Shaping a minibinder against a DUF7718 protein

A phenylalanine ring sits among the strands of this binding site, offering a flat, nonpolar surface to a partner. It belongs to the target, a DUF7718 domain-containing protein from unclassified Elusimicrobiota, and the partner is a helical minibinder of 65 residues. All structures and binding effects described here are computed, not measured.

Target sequence: MKEIAYFRIIDYQNRIRVRFLTFKGRVTEFLIQYETTIGDKWHPVVRYDTSHNRVHRDLLFRNGTKTKEFYGFKDFGSALTFALEDLVSNWKNYFQTFEEVKK

Starting binder: NVIEELKSLLSQIQAAKIIIEIIEQALKMAKGDDSEEAYSKLFEKQQEKLQDLQRKAYKLLKENQ

This is the structural model for those sequences.
């Protein structure tokens, strides 16, 4: 098994956390997370991961609540590229929603 | 309309290029490892998607000259 983990920088305040795990030529686990900085700390905003052997998306809000959606991908490689496309294309919209949900 | 469709294609092209960079970084980190094959497959698939998007954009521009 081989784990790859690193950050893709979007700009000064925004990044995508990338973690892949492969076995025998296939993606077996991943975590892809859009993060934003608030003050001196990085906060998760959107996370796609493969816990419970299913692909799901967590939307995390500034007020500490979150929502979860499950996806029916059979191939985690396809799910990985789907997650990347969503975060790369939509992180600004996700950030706006993250900030709008306040206590 | 053609302008909104083109904007959407160009946005998708930009996203595909960024995703290729992300996969390429993983491929570089996996060089000489059994995992290299997994990232090579993803890299090739994403390159094909980029080429298809570029062809669609070119076709749209050509058809609306």
């Amino acid at each position: 098994m081989k784990e790859i983990a690193y950050f893709r920088i979007i700009d000064y305040q925004n990044r995508i956390r990338v973690r892949f795990l492969t076995f025998k030529g296939r993606v077996t686990e991943f975590l892809i997370q859009y993060e934003t900085t608030i003050g001196d700390k990085w906060h998760p905003v959107v996370r796609y991961d493969t816990s419970h052997n299913r692909v799901h998306r967590d939307l995390l809000f500034r007020n500490g609540t979150k929502t979860k959606e499950f996806y029916g991908f059979k191939d985690f490689g396809s799910a990985l590229t789907f997650a990347l496309e969503d975060l790369v294309s939509n992180w600004k919209n996700y950030f706006q929603t993250f900030e709008e949900v306040k206590k | 309309n053609v302008i909104e469709e083109l904007k959407s294609l160009l946005s998708q092209i930009q996203a595909a290029k960024i995703i290729i960079e992300i996969i390429e970084q993983a491929l570089k980190m996996a060089k000489g490892d059994d995992s290299e094959e997994a990232y090579s497959k993803l890299f090739e698939k994403q390159q094909e998607k980029l080429q298809d998007l570029q062809r669609k954009a070119y076709k749209l521009l050509k058809e609306n000259q």

The phenylalanine is target F20. The site takes in other strand residues, including I4, Y6, R8 and T22, and a helical stretch from G77 to S89. Two binder helices lie against this surface. Each step makes one swap in the parent, meaning the best design so far.

1. What happens with Y39R, in the binder's second helix, where tyrosine rests against target I4, F20 and T22? The variant ranks far worse, and the starting design remains the parent. The model cannot place the variant on the target with confidence. A flexible, charged arginine is probably a poor substitute for an aromatic ring on this largely nonpolar patch.

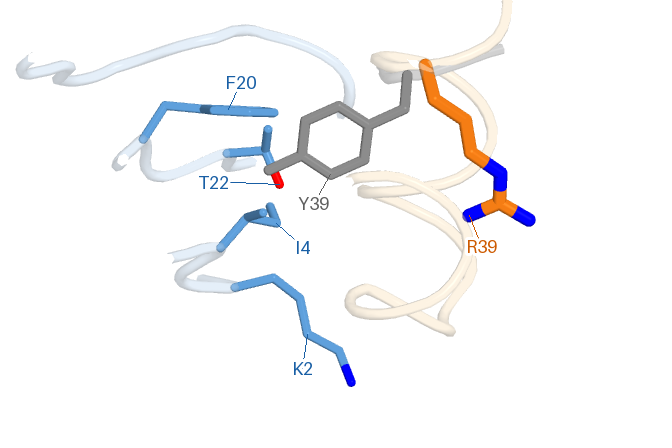
Y39R beside target K2, I4, F20 and T22, with the old side chain in gray, the new one in orange and target residues in blue. In every panel, a dashed line is a polar contact in that particular model; the text goes by what most predictions agree on, which may be fewer bonds.

2. One turn along, binder L42 touches target G77, so how does L42M fare? It is predicted to weaken binding and is dropped. Methionine reaches target L80 as well as G77, and the binder gains contacts elsewhere with target K2, R8 and T22. These additions do not explain the loss, though holding a more flexible side chain still may carry a cost.

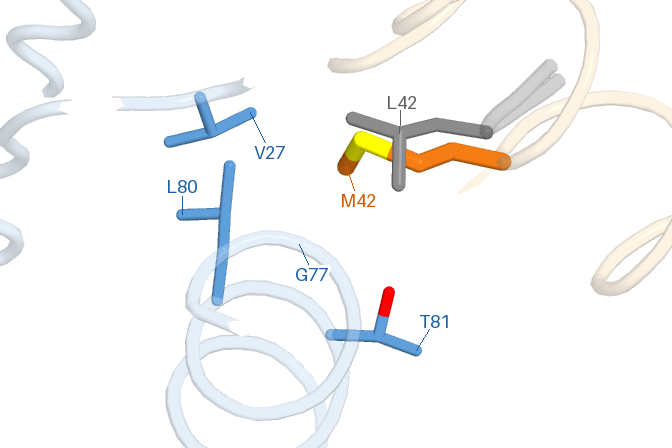
L42M with target V27, G77, L80 and T81.

3. Near the end of the first helix, binder M29 lies against target I4. What does M29K do? The rank is essentially unchanged, and the parent keeps methionine. Lysine touches target I4 and Y6, while binder S35 gains a hydrogen bond to target T22. The hydrocarbon stem of lysine can probably stand in for much of methionine's packing.

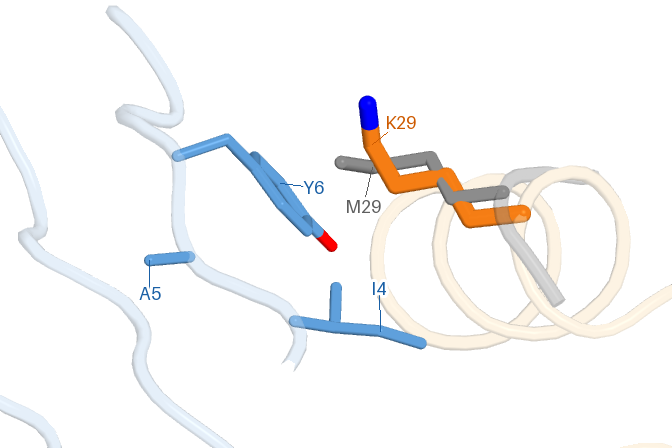
M29K next to target I4, A5 and Y6.

4. How does the design respond to A26V, where a first-helix alanine meets target F20? It becomes less likely to bind, by the model, so alanine stays. No reliable pose emerges from which to read new contacts. Valine branches close to the backbone and may need more room than the target's ring allows.

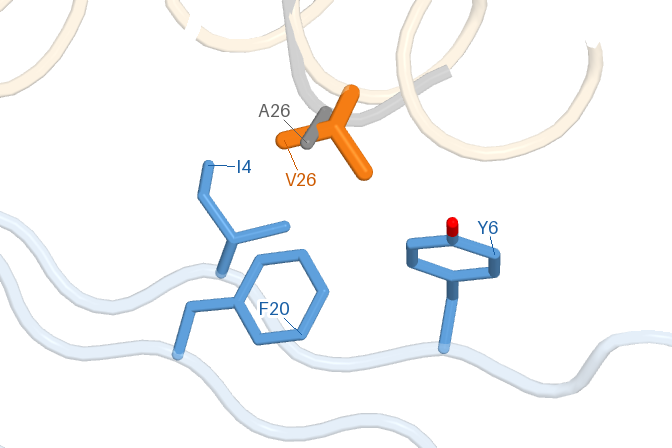
A26V overlaid on the parent's pose, with target I4, Y6 and F20.

5. Earlier in that helix, binder A15 only grazes target V88 and S89. What comes of A15V? The predicted effect is large and positive, and this variant becomes the parent. Valine settles against both residues, probably filling space that a methyl group leaves open. Elsewhere, binder E21 adds packing against target R8, and binder D33 forms a salt bridge with target K2.

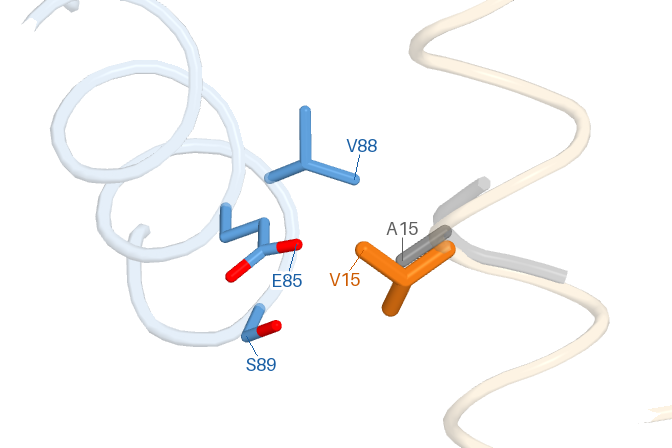
A15V alongside target E85, V88 and S89.

6. What about A26L, which puts leucine where the binder's alanine touches target F20? The result is far inferior by the score and is set aside. Leucine contacts target Y6 and F20, but binder I22 trades its backbone hydrogen bond with Y6 for packing, and binder E21 stops packing against target R8. Since valine also loses here, the likely lesson is that extra bulk disturbs a close fit.

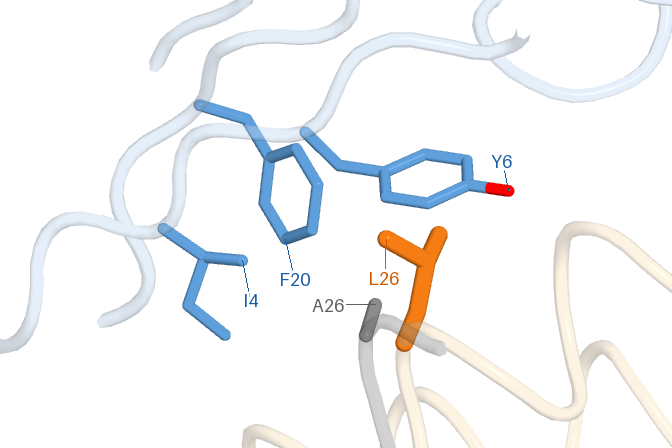
A26L with target I4, Y6 and F20.

7. Binder I22, in the first helix, leans on target R8 and L84 and makes a backbone hydrogen bond to target Y6. Where does I22Q rank? Far worse than the parent, which stays. The binder adopts another pose, in which glutamine has no lasting target contact. A polar amide seems ill suited to replace hydrocarbon between the target's strands and helix.

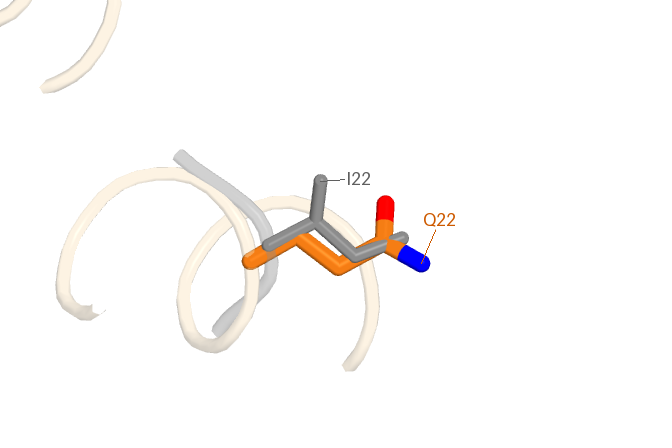
I22Q, with the parent overlaid on the variant's pose and no target residue near enough to draw.

8. One turn on, binder Q25 sits against target Y6, so what is the effect of Q25F? The swap is predicted to weaken binding greatly, and glutamine is retained. Phenylalanine still meets Y6, but binder M29 loses its contact with that ring, and binder E21 its packing on target R8. The rigid new ring may crowd an arrangement that flexible glutamine accommodates.

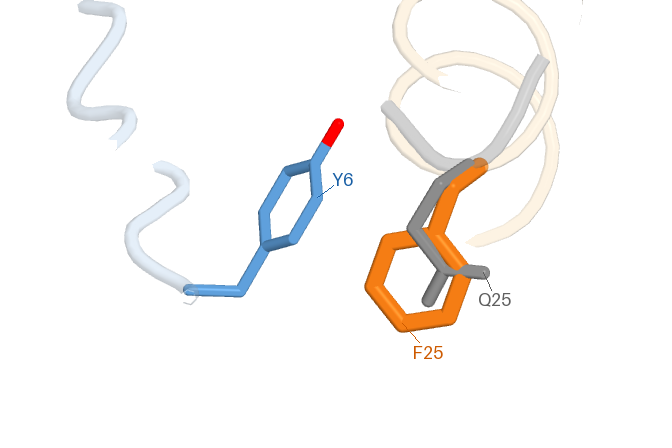
Q25F beside target Y6.

9. What follows from V15N, given that the binder's valine packs against target V88 and S89? The predicted effect is negative, so valine stays. Asparagine still touches V88 and forms a hydrogen bond with S89, while binder E21 loses packing on target R8. The new bond probably fails to repay the cost of taking a polar group out of water.

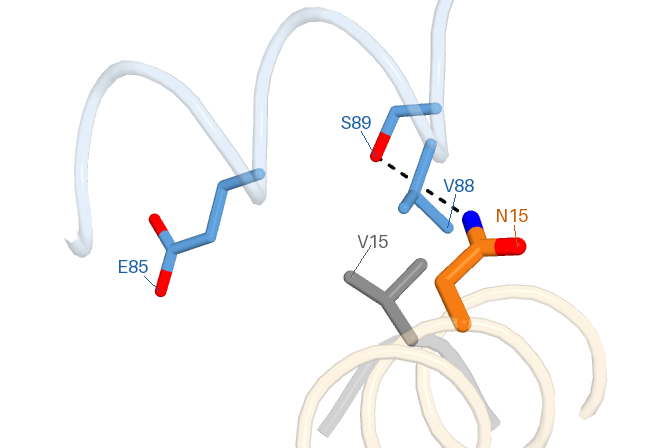
V15N with target E85, V88 and S89.

10. From the first helix, binder I19 contacts target L84 and E85. How does I19F compare? By the model it is much less likely to bind, and it is discarded. The pose changes, leaving phenylalanine without a stable partner on the target. The ring is plausibly too large for the space between the binder and target helices.

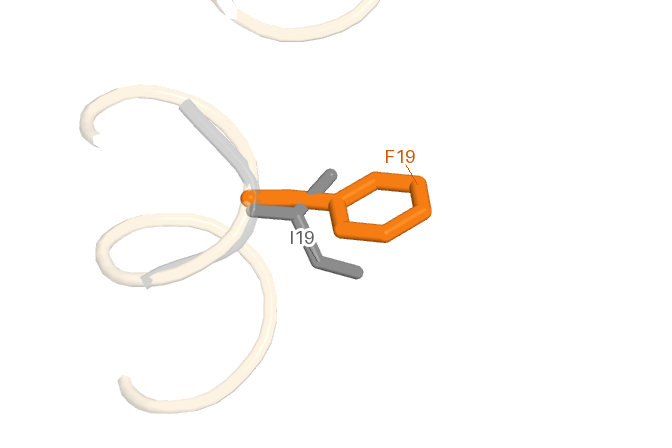
I19F, with the parent superimposed on the variant's pose and no target residue within drawing range.

11. And what of I19V, replacing that same isoleucine against target L84 and E85? This design is superior by the score and takes over as parent. Valine keeps both contacts, while in the second helix binder K45 gains a hydrogen bond to target S78 and binder Q46 touches target T81. Removing one carbon may let the two proteins settle together more comfortably.

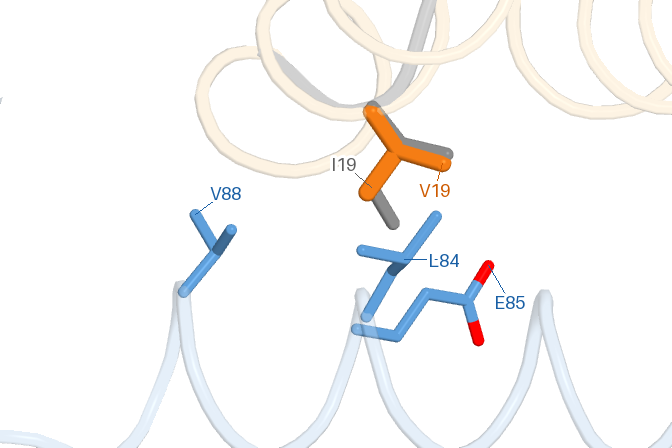
I19V next to target L84, E85 and V88.

12. With binder V19 now resting on target L84 and E85, what does V19T bring? It ranks worse, and valine is kept. Threonine touches the same residues, but the hydrogen bond from binder K45 to target S78 disappears. The two side chains have nearly the same shape, so the likely cause is the hydroxyl that replaces a methyl group near the target's leucine.

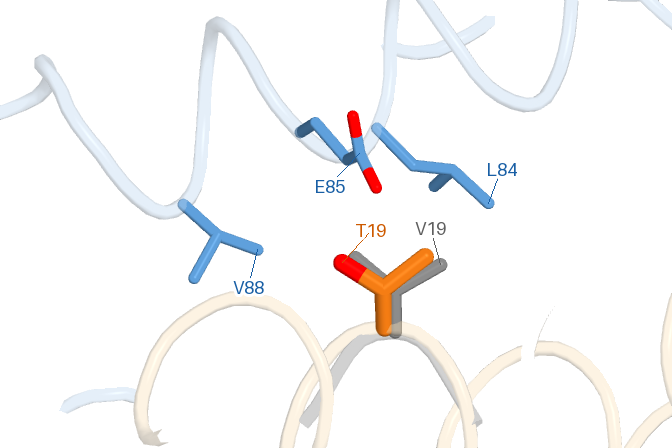
V19T with target L84, E85 and V88.

13. In this parent, binder M29 lies across target I4 and Y6. How does M29R turn out? It is predicted to weaken binding and goes no further. Arginine preserves both contacts, and binder A38 picks up target T22 as binder Q46 loses target T81. The contacts give no clear cause. Lysine is tolerated in the starting design, so arginine's broader tip may matter more than its charge.

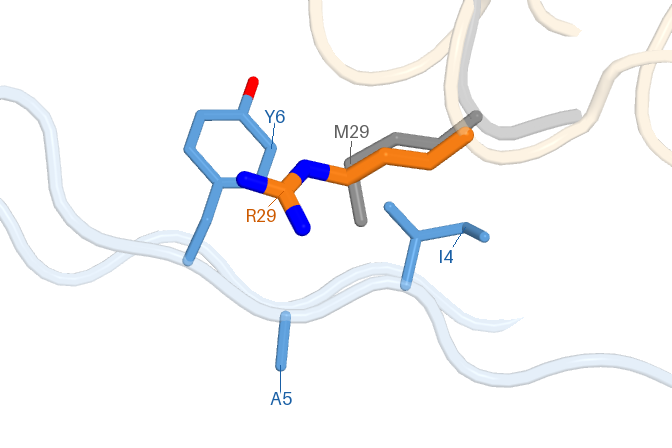
M29R beside target I4, A5 and Y6.

14. Binder E36, early in the second helix, has no persistent contact with the target. What does reversing its charge with E36K do? The swap is predicted to strengthen binding and joins A15V and I19V in the parent. Lysine makes no persistent contact either. Nearby, binder K31 gains a backbone hydrogen bond to target K2, binder D34 meets target K24, and binder S35 exchanges packing for a hydrogen bond with target T22. Binder Q46 loses target T81. The benefit looks indirect, perhaps arising from less repulsion within this acidic stretch of the binder.

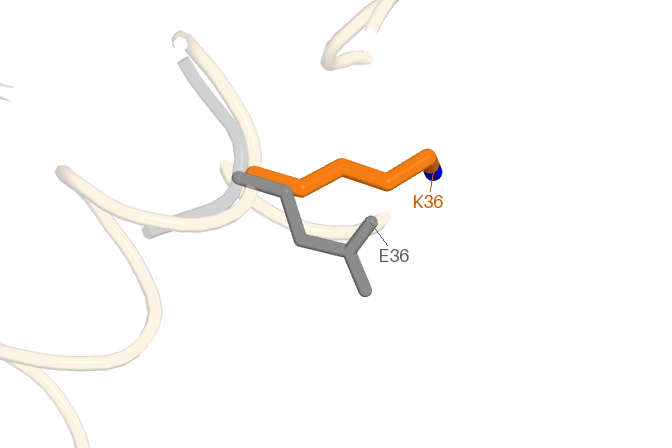
E36K, with no target residue close enough to draw.

15. What is the result of A38Y, where a second-helix alanine lies against target T22, G25 and R26? The predicted effect is strongly negative, leaving the parent in place. The model finds no dependable pose for the variant. Alanine probably lets the helix pass close to this turn in the target, where a tyrosine ring would lack room.

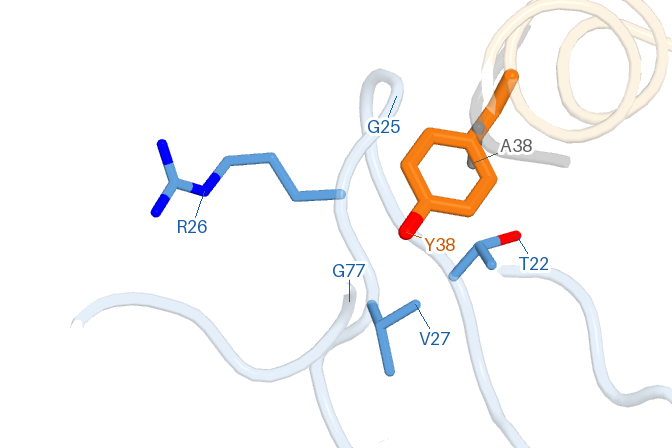
A38Y with target T22, G25, R26, V27 and G77.

16. How does I22P fare, at the binder isoleucine that touches target R8 and L84 and has a backbone hydrogen bond to target Y6? It is far inferior by the score, so isoleucine remains. The binder sits differently, and proline holds no consistent target contact. As with glutamine, the isoleucine packing is gone, and proline, lacking a backbone amide hydrogen, may also distort the helix.

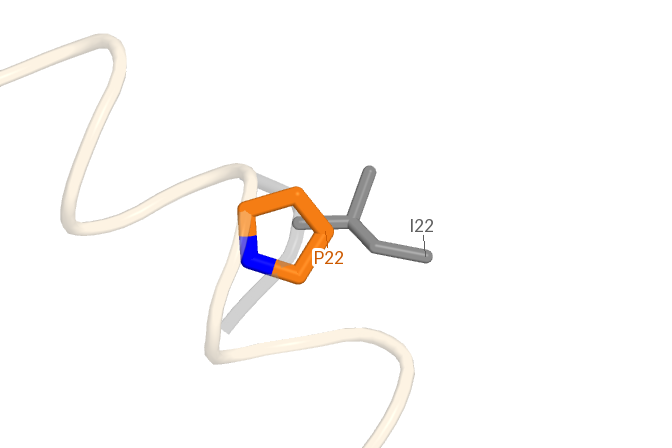
I22P, with the parent laid over the variant's pose and no target residue near enough to show.

17. In the loop between the binder's helices, A30 just brushes target I4. What does A30P do? The variant ranks far worse and is not kept. It takes a different pose, with no sustained contact between proline and the target. Alanine offers little packing to lose, so proline's restricted backbone more likely reshapes the link that positions the two helices.

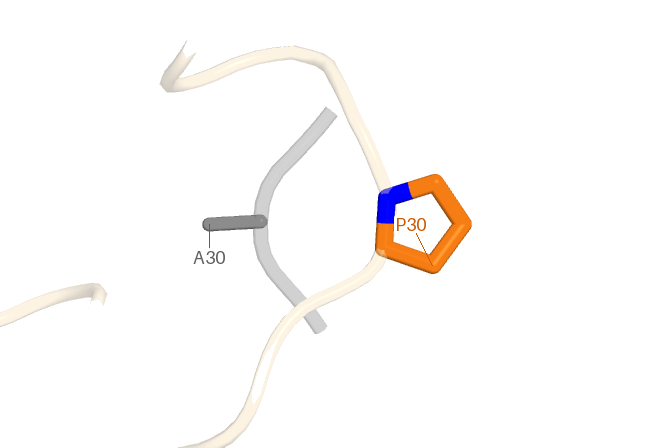
A30P, with the parent overlaid on the variant's pose and no target residue within drawing range.

The best design overall comes from step 14 and carries A15V, I19V and E36K. It ranks far better than the start, and its interface is predicted with confidence.

Final binder: NVIEELKSLLSQIQVAKIVIEIIEQALKMAKGDDSKEAYSKLFEKQQEKLQDLQRKAYKLLKENQ

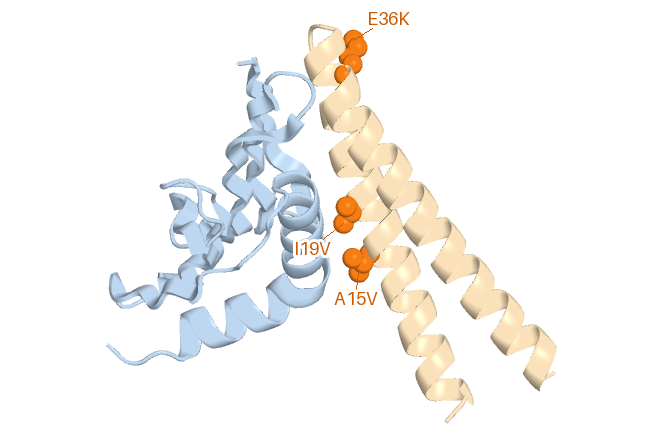
The whole final complex, with the target in pale blue, the binder in pale orange and the side chains that differ from the start as orange spheres.

What, then, does this target want? Along its helix, the predictions favor nonpolar side chains of carefully matched size: binder V15 against target E85, V88 and S89, and binder V19 against target L84 and E85. Binder I22 spans target R8 and L84, and at binder position 42 leucine is preferred to methionine beside target G77 and L80.

Over the strands, the predictions favor aromatic binder Y39 on target I4, F20 and T22, with small alanines at binder positions 26 and 38. Binder Q25 and M29 cover target Y6, and lysine appears tolerable at 29. Polar contacts surround this core, including modelled salt bridges from binder E21 to target R8 and from binder K49 to target E85, though no swap tests those two directly. Lysine is favored over glutamate at binder position 36, even without a steady contact of its own.

By the same predictions, the things to avoid in the binder are extra bulk at 19, 26 and 38, phenylalanine at 25, polar replacements at 15, 19 and 22, arginine at 29 and 39, and proline at 22 and 30.